Nanobody swaps against a probable 2-phosphosulfolactate phosphatase

The binder covers a mostly helical surface of a probable 2-phosphosulfolactate phosphatase from Bacilli. Hydrophobic side chains lie among charged ones there, and loops complete the site. Nothing here is measured in the lab: the structures are predicted, and each effect is judged from the modelled interface.

Target sequence, possibly one domain of the protein: MTKIHLLMKKEEMNQQKLSGNKTVVVFDILLATSTITATLEFGAKEVIPVLNGKEAVEISEGIKNNEAILIGEYNGATLDGFHSPNPLALRSVVNKKTIILSTTNGTIALKNAQAAKKVYAASILNSKSVVNHIRQTYDDETIILVCAGSFGHFNIEDFYGAGYFIDCLLSESIQLEMTDSSLAALHFYRSFKEKEIEILAESRVGKMMVNYGFEAELHFVSQKSIFNVVPMMENGKRIVDVKLSEKTAF

Starting nanobody, 123 residues: QVKLEESGGGSVQAGGSLRLSCAASGHISKFKVFGWFRQVPGKEREGVARIIPLVDIPWYADSVRDRFTISQDNAKNTVYLQMNSLKLEDTAIYYCTLIQYRFTRGVTRYDVWGQGTQVTVSS

Predicted complex (target, then binder):
């Protein structure tokens, strides 16, 4: 039986309890973890999550100018001098780049999880691939699903994404010991199975995205498991596609 | 009303190739997903390939990855499935599918299925 916990927002995370045999999976569907997933699929070398734009600039100073890209937003507004974290707009610019990513919620959730044995970034785009990697590397760990939320508030899109992830775990015949929040997320997903874009578009963030003309991004990030990348944190600092790293390690 | 017309099915020897086509007519959203499913009689339908035409991003089932290629002519609302290195187990009825989304007042999903086209692979 695999113990699975779900945190409704990143502020529920107790960083001291992450030590030990814990696997954390972070969800920020609109848009941080979807952007991480897409940029790795589009050929980014790695993604370095940072807490803010100042940290991003400091880290970039240690990297050759043409080898890094600064991507980030705060409260929905693109940081001055940064690329917007819109996964489709990034497709042409991220190949072979180190991405330094600063977002309001998702990169903070990832940084706060770095004490855990394993940390994944997951999205609707890649949940089956992440689940398959967890199954193949399972070592009696507790799984903690973290919805990033927004400024201390619950987001239905992250909860929906986590519910889809749990459904994928069950589809791989993984027997789960679920908390009430995990069970609630699973039921929420199953009640709206095949309605992912509708749920995302009804969310507070999704409504804002539609109002600002980002329907293409909503359509894209709502596609279930079209990518095989497995974004996993390496050395507590950088996120790589662990399937690509395993491929090159012969 | 949206209609899907499949073509290109038929019989081929193992190791051979076929190209399926699916043309959509009617009121077609730019926010759509074309797909191919297949069904062996007595079994459930399984997804084979999908493409998101707006961004030209394909997906493939593991059983066909690197052998099948989905492509599009977005101006004609047409998708193609190039099937290479065909195996006996690829024998099935192949169905074109179209999922559409409209962002008018909220979002609305509308799914369409083609009639199916037979693909037969012989030894």
């Amino acid at each position: 039986m695999t113990k699975i916990h779900l945190l409704m927002k990143k502020e529920e995370m107790n960083q001291q309890k992450l030590s030990g045999n814990k696997t954390v999976v972070v969800f920020d569907i609109l848009l941080a973890t979807s952007t991480i997933t897409a940029t790795l699929e589009f050929g980014a070398k790695e993604v370095i999550p940072v807490l803010n734009g100042k940290e991003a600039v400091e880290i970039s100073e240690g990297i050759k100018n043409n080898e890094a890209i600064l991507i980030g937003e705060y409260n929905g507004a693109t940081l001055d001098g940064f690329h917007s974290p819109n996964p489709l707009a990034l497709r042409s610019v991220v190949n072979k780049k180190t991405i330094i990513l600063s977002t309001t919620n998702g990169t903070i959730a990832l940084k706060n999880a770095q004490a855990a044995k394993k940390v994944y970034a997951a999205s609707i785009l890649n949940s089956k691939s992440v689940v398959n990697h967890i199954r193949q590397t399972y070592d009696d760990e507790t799984i903690i699903l973290v919805c990033a939320g927004s400024f201390g508030h619950f987001n239905i899109e992250d909860f929906y994404g986590a519910g889809y992830f749990i459904d994928c775990l069950l589809s791989e015949s993984i027997q789960l010991e679920m908390t009430d929040s995990s069970l609630a997320a699973l039921h929420f997903y199953r009640s709206f199975k095949e309605k992912e874009i509708e749920i995302l578009a009804e969310s507070r963030v999704g409504k804002m995205m539609v109002n600002y003309g980002f329907e293409a991004e909503l359509h894209f990030v709502s596609q279930k498991s079209i990518f095989n990348v497995v974004p996993m944190m390496e050395n507590g600092k950088r996120i790589v596609d662990v399937k690509l790293s395993e491929k090159t390690a012969f | 009303q949206v209609k899907l017309e499949e073509s290109g099915g038929g019989s081929v020897q193992a190791g051979g190739s076929l190209r399926l086509s699916c043309a959509a007519s009617g009121h077609i959203s730019k926010f759509k997903v074309f797909g191919w499913f297949r069904q062996v009689p007595g079994k459930e339908r399984e997804g084979v390939a999908r493409i998101i035409p707006l961004v030209d991003i394909p997906w493939y089932a593991d059983s066909v990855r690197d052998r099948f290629t989905i492509s599009q002519d977005n101006a004609k609302n047409t998708v193609y499935l190039q099937m290479n290195s065909l195996k006996l187990e690829d024998t099935a009825i192949y169905y074109c599918t179209l999922i559409q989304y409209r962002f008018t007042r909220g979002v609305t999903r509308y799914d369409v299925w083609g009639q199916g086209t037979q693909v037969t692979v012989s030894s």

Numbering runs sequentially along each chain and follows no antibody scheme. At the start, the binder's CDR1 places Phe31 against target Glu215, Ala216 and His219. CDR2 spans the surface from target Phe42, Leu88 and Arg91 to the loop running from Gln223 to Phe227. CDR3 gathers around target Ile197 and reaches Glu194. Each mutant is made from, and compared with, the working design, meaning the best one so far.

1. L54N makes computed binding go down sharply. The binder's Leu54, in CDR2, rests against target Ala216, whereas the model cannot place the Asn54 mutant reliably. A polar amide is probably a poor partner for alanine's methyl group. Leu54 stays.

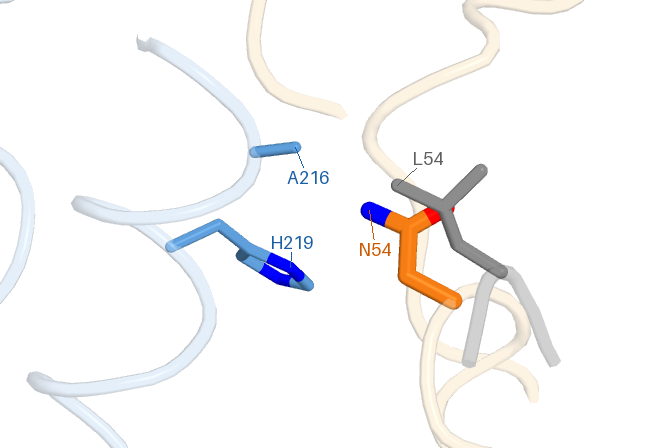
L54N is shown near target Ala216 and His219, with the old side chain gray, the new one orange and target residues blue. These views use one predicted model apiece and draw its polar contacts as dashes; only those that persist from model to model count as bonds in the text.

2. I52V with L54F, both in CDR2, is predicted to be harmful. Binder position 52 trades target Gln223 for Phe220 and Ile226, while Phe54 adds Leu88 and His219 to its Ala216 contact. Elsewhere, binder Pro53 and Val55 gain contacts, but Phe31 loses target His219, Val55 loses Leu88 and Ile57 loses Phe220. The swaps seem to disturb their neighbours' fit, though neither can be blamed alone. Both are dropped.

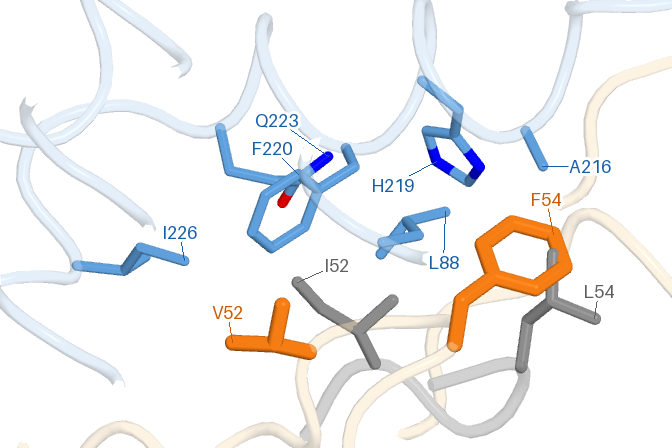
I52V and L54F are shown with target Leu88, Ala216, His219, Phe220, Gln223 and Ile226.

3. K30R with P58G sends computed binding up. Neither binder position, 30 in CDR1 or 58 in CDR2, holds a steady target contact before or after, so contacts do not explain the gain. Glycine might let CDR2 settle more freely, but the swaps are not tested separately. Both enter the working design.

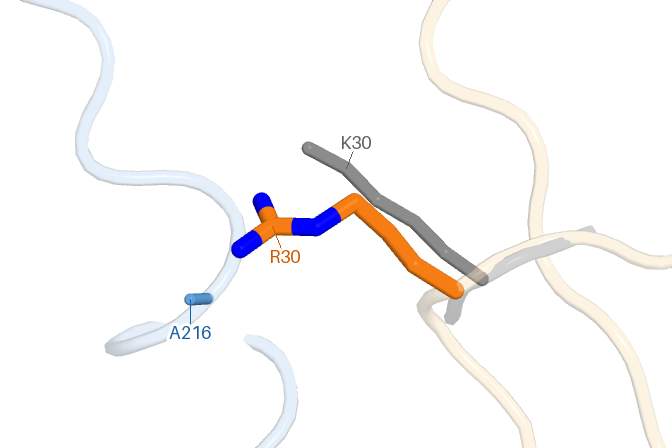
K30R is shown with target Ala216.

4. Y101V, in CDR3, is predicted to be helpful. The binder's Val101 lies against target Ile197 and His219, just as Tyr101 does. The unchanged partners leave the cause open, though a compact hydrophobic side chain may fit between them more easily than a large ring. Val101 is carried forward.

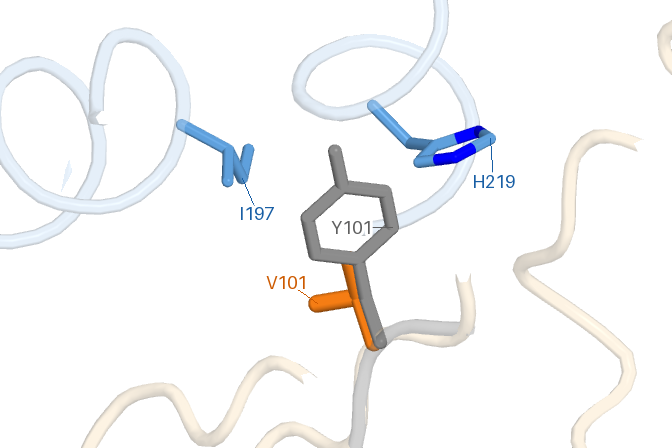
Y101V is shown with target Ile197 and His219.

5. With K32G, in CDR1, computed binding goes down a long way. Binder position 32 only grazes target His219, as either lysine or glycine, so no lost contact accounts for the drop. Glycine could loosen the loop in this design, but that is conjecture. The working design keeps Lys32.

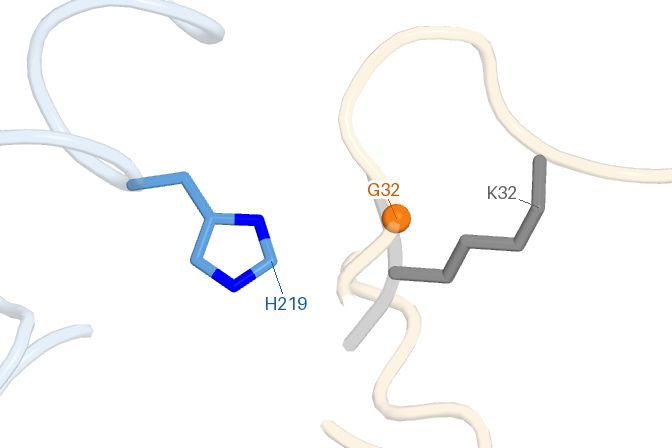
K32G is shown with target His219.

6. I57V, in CDR2, is predicted to be harmful. The binder's Ile57 nestles against target Phe42, Arg91, Phe220 and Phe227, while Val57 keeps only Phe227. Binder Val55 picks up Phe220, apparently without making up the loss. The extra carbon of isoleucine likely helps fill this aromatic patch, and Ile57 is retained.

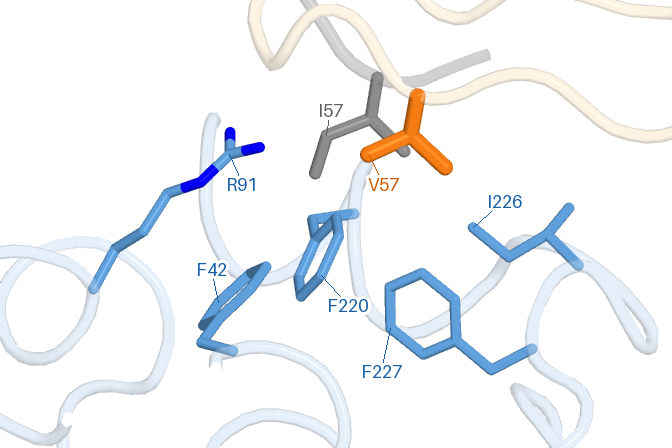
I57V is shown with target Phe42, Arg91, Phe220, Ile226 and Phe227.

7. F103W, in CDR3, takes computed binding down steeply. The binder's Phe103 sits on target Ile197, Val210 and Glu215, and Trp103 keeps these while adding Ala201 and Leu218. However, binder Val101 loses target His219, and Val107 loses Ile197 and Ala201. The larger ring appears to gain its contacts by displacing the rest of the loop. Phe103 stays.

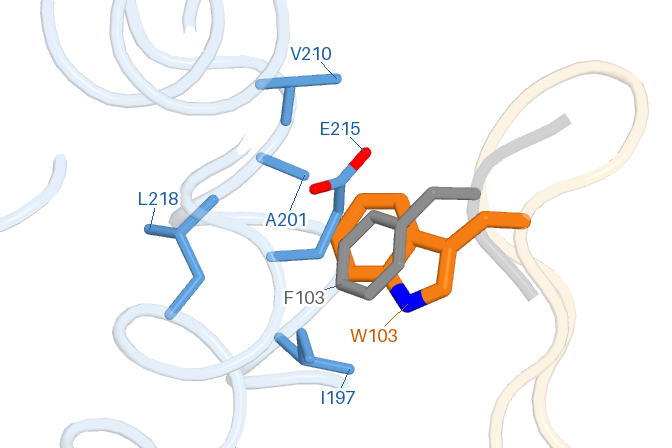
F103W is shown with target Ile197, Ala201, Val210, Glu215 and Leu218.

8. V33L in CDR1 with D56P in CDR2 is predicted to be very harmful. Binder Val33 brushes target His219 and Gln223, and Leu33 brushes only Gln223. Binder position 56 stays at the fringe of target Arg91. Such faint contacts explain little. Proline removes a negative charge near that arginine and constrains the backbone, but its share of the loss is unknown. Neither swap is kept.

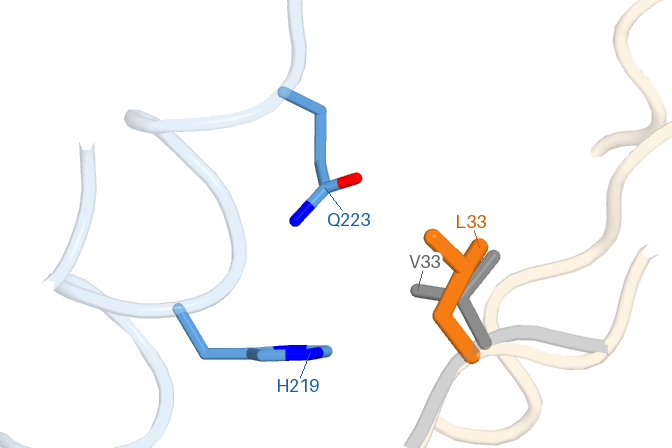
V33L is shown with target His219 and Gln223.

9. P53T in CDR2 with R102Y in CDR3 makes computed binding go up. Neither the old nor the new binder residues touch the target steadily. Both sit next to residues that do, so an indirect effect on loop shape is plausible, with no way to assign it to either swap. Both join the working design.

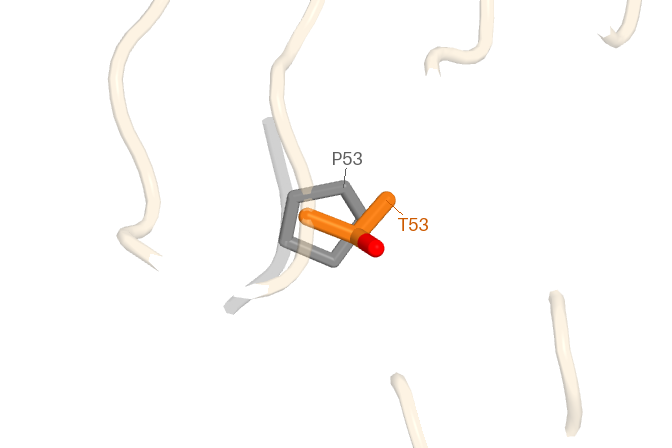
P53T is shown with no target residue close enough to be drawn.

10. V101L with F103L, both in CDR3, is predicted to be strongly harmful. Binder Leu101 keeps target Ile197 and His219, but Leu103 gives up Ile197 and Val210 and holds only Glu215. Binder Val107 also loses target Ala201. Binder Arg109 loses its packing against Glu194 and a salt bridge to Glu196 that the working design has by now. Leucine may be too small to replace the ring at 103, although the swap at 101 could contribute. Both are discarded.

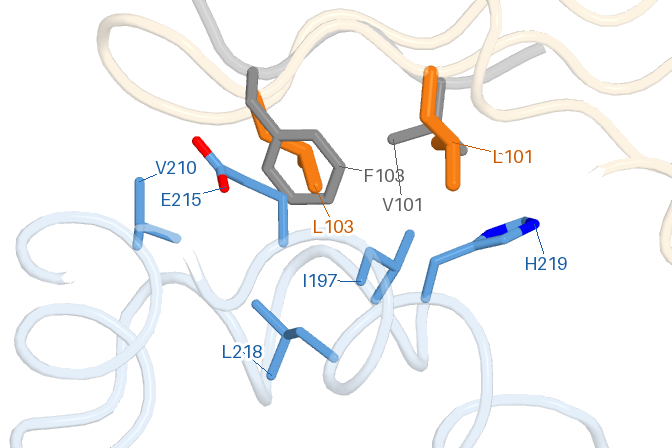
F103L and V101L are shown with target Ile197, Val210, Glu215, Leu218 and His219.

11. F31V in CDR1 with I57Q in CDR2 brings computed binding far down. The mutant has no dependable placement, so its contacts cannot be read. It gives up the binder ring that covers target Glu215, Ala216 and His219, and puts a polar group where Ile57 meets target Phe42, Phe220 and Phe227. Either change could be costly, and the working design is unchanged.

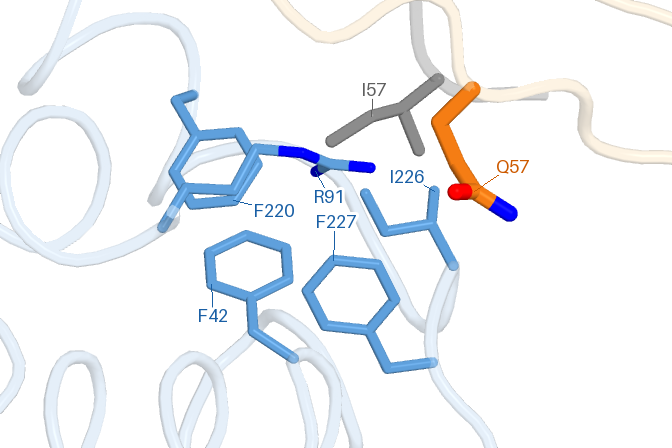
I57Q is shown with target Phe42, Arg91, Phe220, Ile226 and Phe227.

12. L54E with V55Q, both in CDR2, is predicted to be highly harmful. In the working design, binder Leu54 meets target Ala216, and Val55 leans on Leu88 while its backbone hydrogen-bonds to Arg91. The mutant's position on the target is uncertain. Charged and polar groups probably suit these nonpolar partners poorly, in line with L54N. Neither swap is adopted.

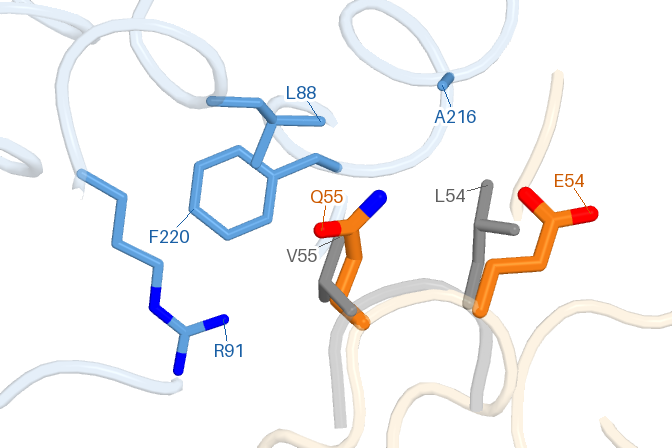
V55Q and L54E, laid onto the earlier design's pose, are shown with target Leu88, Arg91, Ala216 and Phe220.

13. For L54R in CDR2 with R109Y in CDR3, computed binding goes down heavily. The model finds no convincing arrangement for the complex. Binder Arg109 forms salt bridges with target Glu194 and Glu196 and hydrogen-bonds to the Glu194 backbone, and tyrosine cannot supply its charge. Arg54 meanwhile brings a charge to the spot facing target Ala216. The effects cannot be separated, and both swaps are dropped.

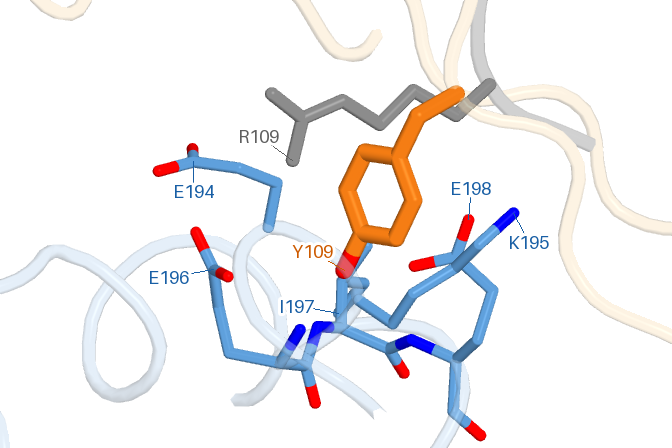
R109Y, laid onto the earlier design's pose, is shown with target Glu194, Lys195, Glu196, Ile197 and Glu198.

14. V107S, in CDR3, is predicted to be harmful. The binder's Val107 fits against target Ile197, Glu198 and Ala201, whereas Ser107 loses Ile197 and only skims the others. Serine is probably too small and polar to cover this part of the helix. Val107 remains.

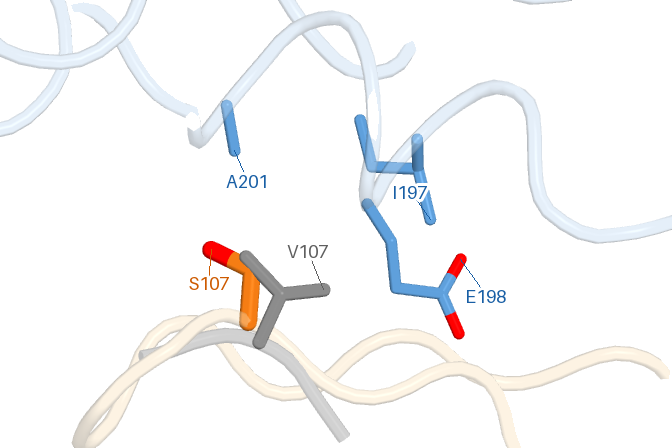
V107S is shown with target Ile197, Glu198 and Ala201.

15. F31H in CDR1 with R109N in CDR3 drives computed binding down sharply. No trustworthy model of the complex emerges. Histidine offers a smaller, more polar ring than binder Phe31 to target Glu215, Ala216 and His219. Asparagine lacks the reach and charge that binder Arg109 presents to Glu194 and Glu196. Either could explain the loss, and neither is kept.

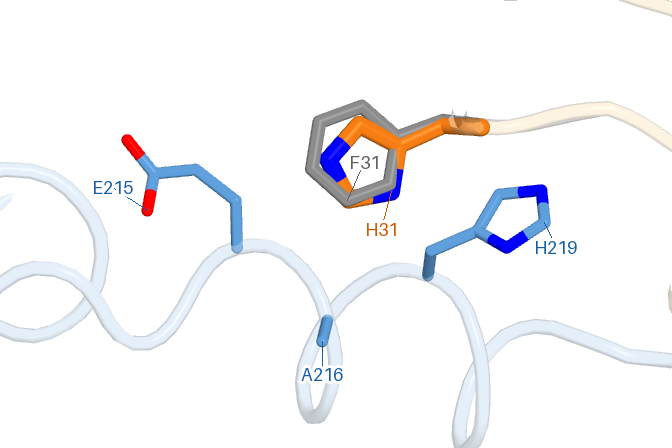
F31H, laid onto the earlier design's pose, is shown with target Glu215, Ala216 and His219.

16. K32G, now made on a design carrying P53T and R102Y, is predicted to be harmless, with computed binding about level. Binder position 32 again makes only glancing contact with target His219, before and after. The contacts do not explain the contrast with mutant 5, which may reflect the changed background or variability in the prediction. With no gain, Lys32 stays.

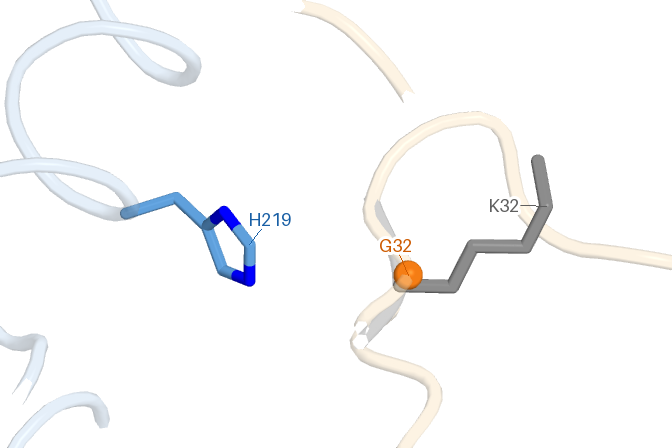
K32G is shown with target His219.

The best design overall is mutant 9, carrying K30R, P53T, P58G, Y101V and R102Y. Its predicted binding is far above that of the start, and its interface is modelled with confidence.

Final sequence: QVKLEESGGGSVQAGGSLRLSCAASGHISRFKVFGWFRQVPGKEREGVARIITLVDIGWYADSVRDRFTISQDNAKNTVYLQMNSLKLEDTAIYYCTLIQVYFTRGVTRYDVWGQGTQVTVSS

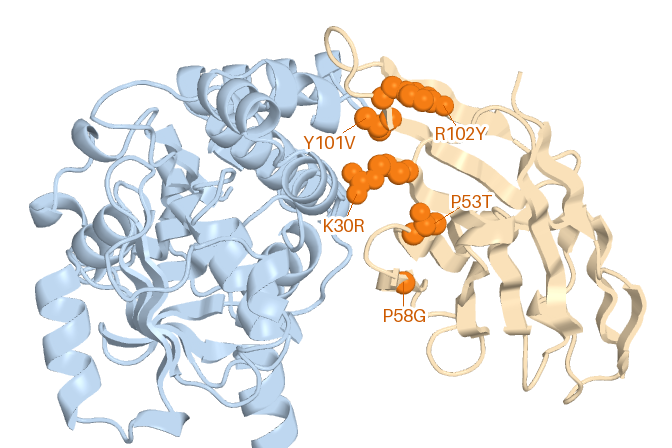
The whole final complex is shown with the target pale blue, the binder pale orange and the side chains that differ from the start as orange spheres.

On this target, the predictions favor closely fitted hydrophobic side chains. In CDR2, that means Leu54 against target Ala216 and Ile57 against Phe42, Phe220 and Phe227. In CDR3, it means compact Val101, aromatic Phe103 and nonpolar Val107 around target Ile197. Single swaps support each of these choices.

The predictions also favor keeping the binder's Phe31 ring over target Ala216 and His219, nonpolar Ile52 and Val55, and positively charged Arg109 beside target Glu194 and Glu196, though these are changed only in pairs. Binder Arg50, hydrogen-bonded to the target Lys224 backbone, and Trp59, against Ile226, complete the modelled interface but are untested.

The changes to avoid, by these predictions, are polar or charged groups on the nonpolar patches, smaller side chains at binder positions 57 and 107, and extra bulk at 103. Added contacts can come at a neighbour's expense, while loop positions with no steady target contact are worth exploring, since two of the three predicted gains arise there.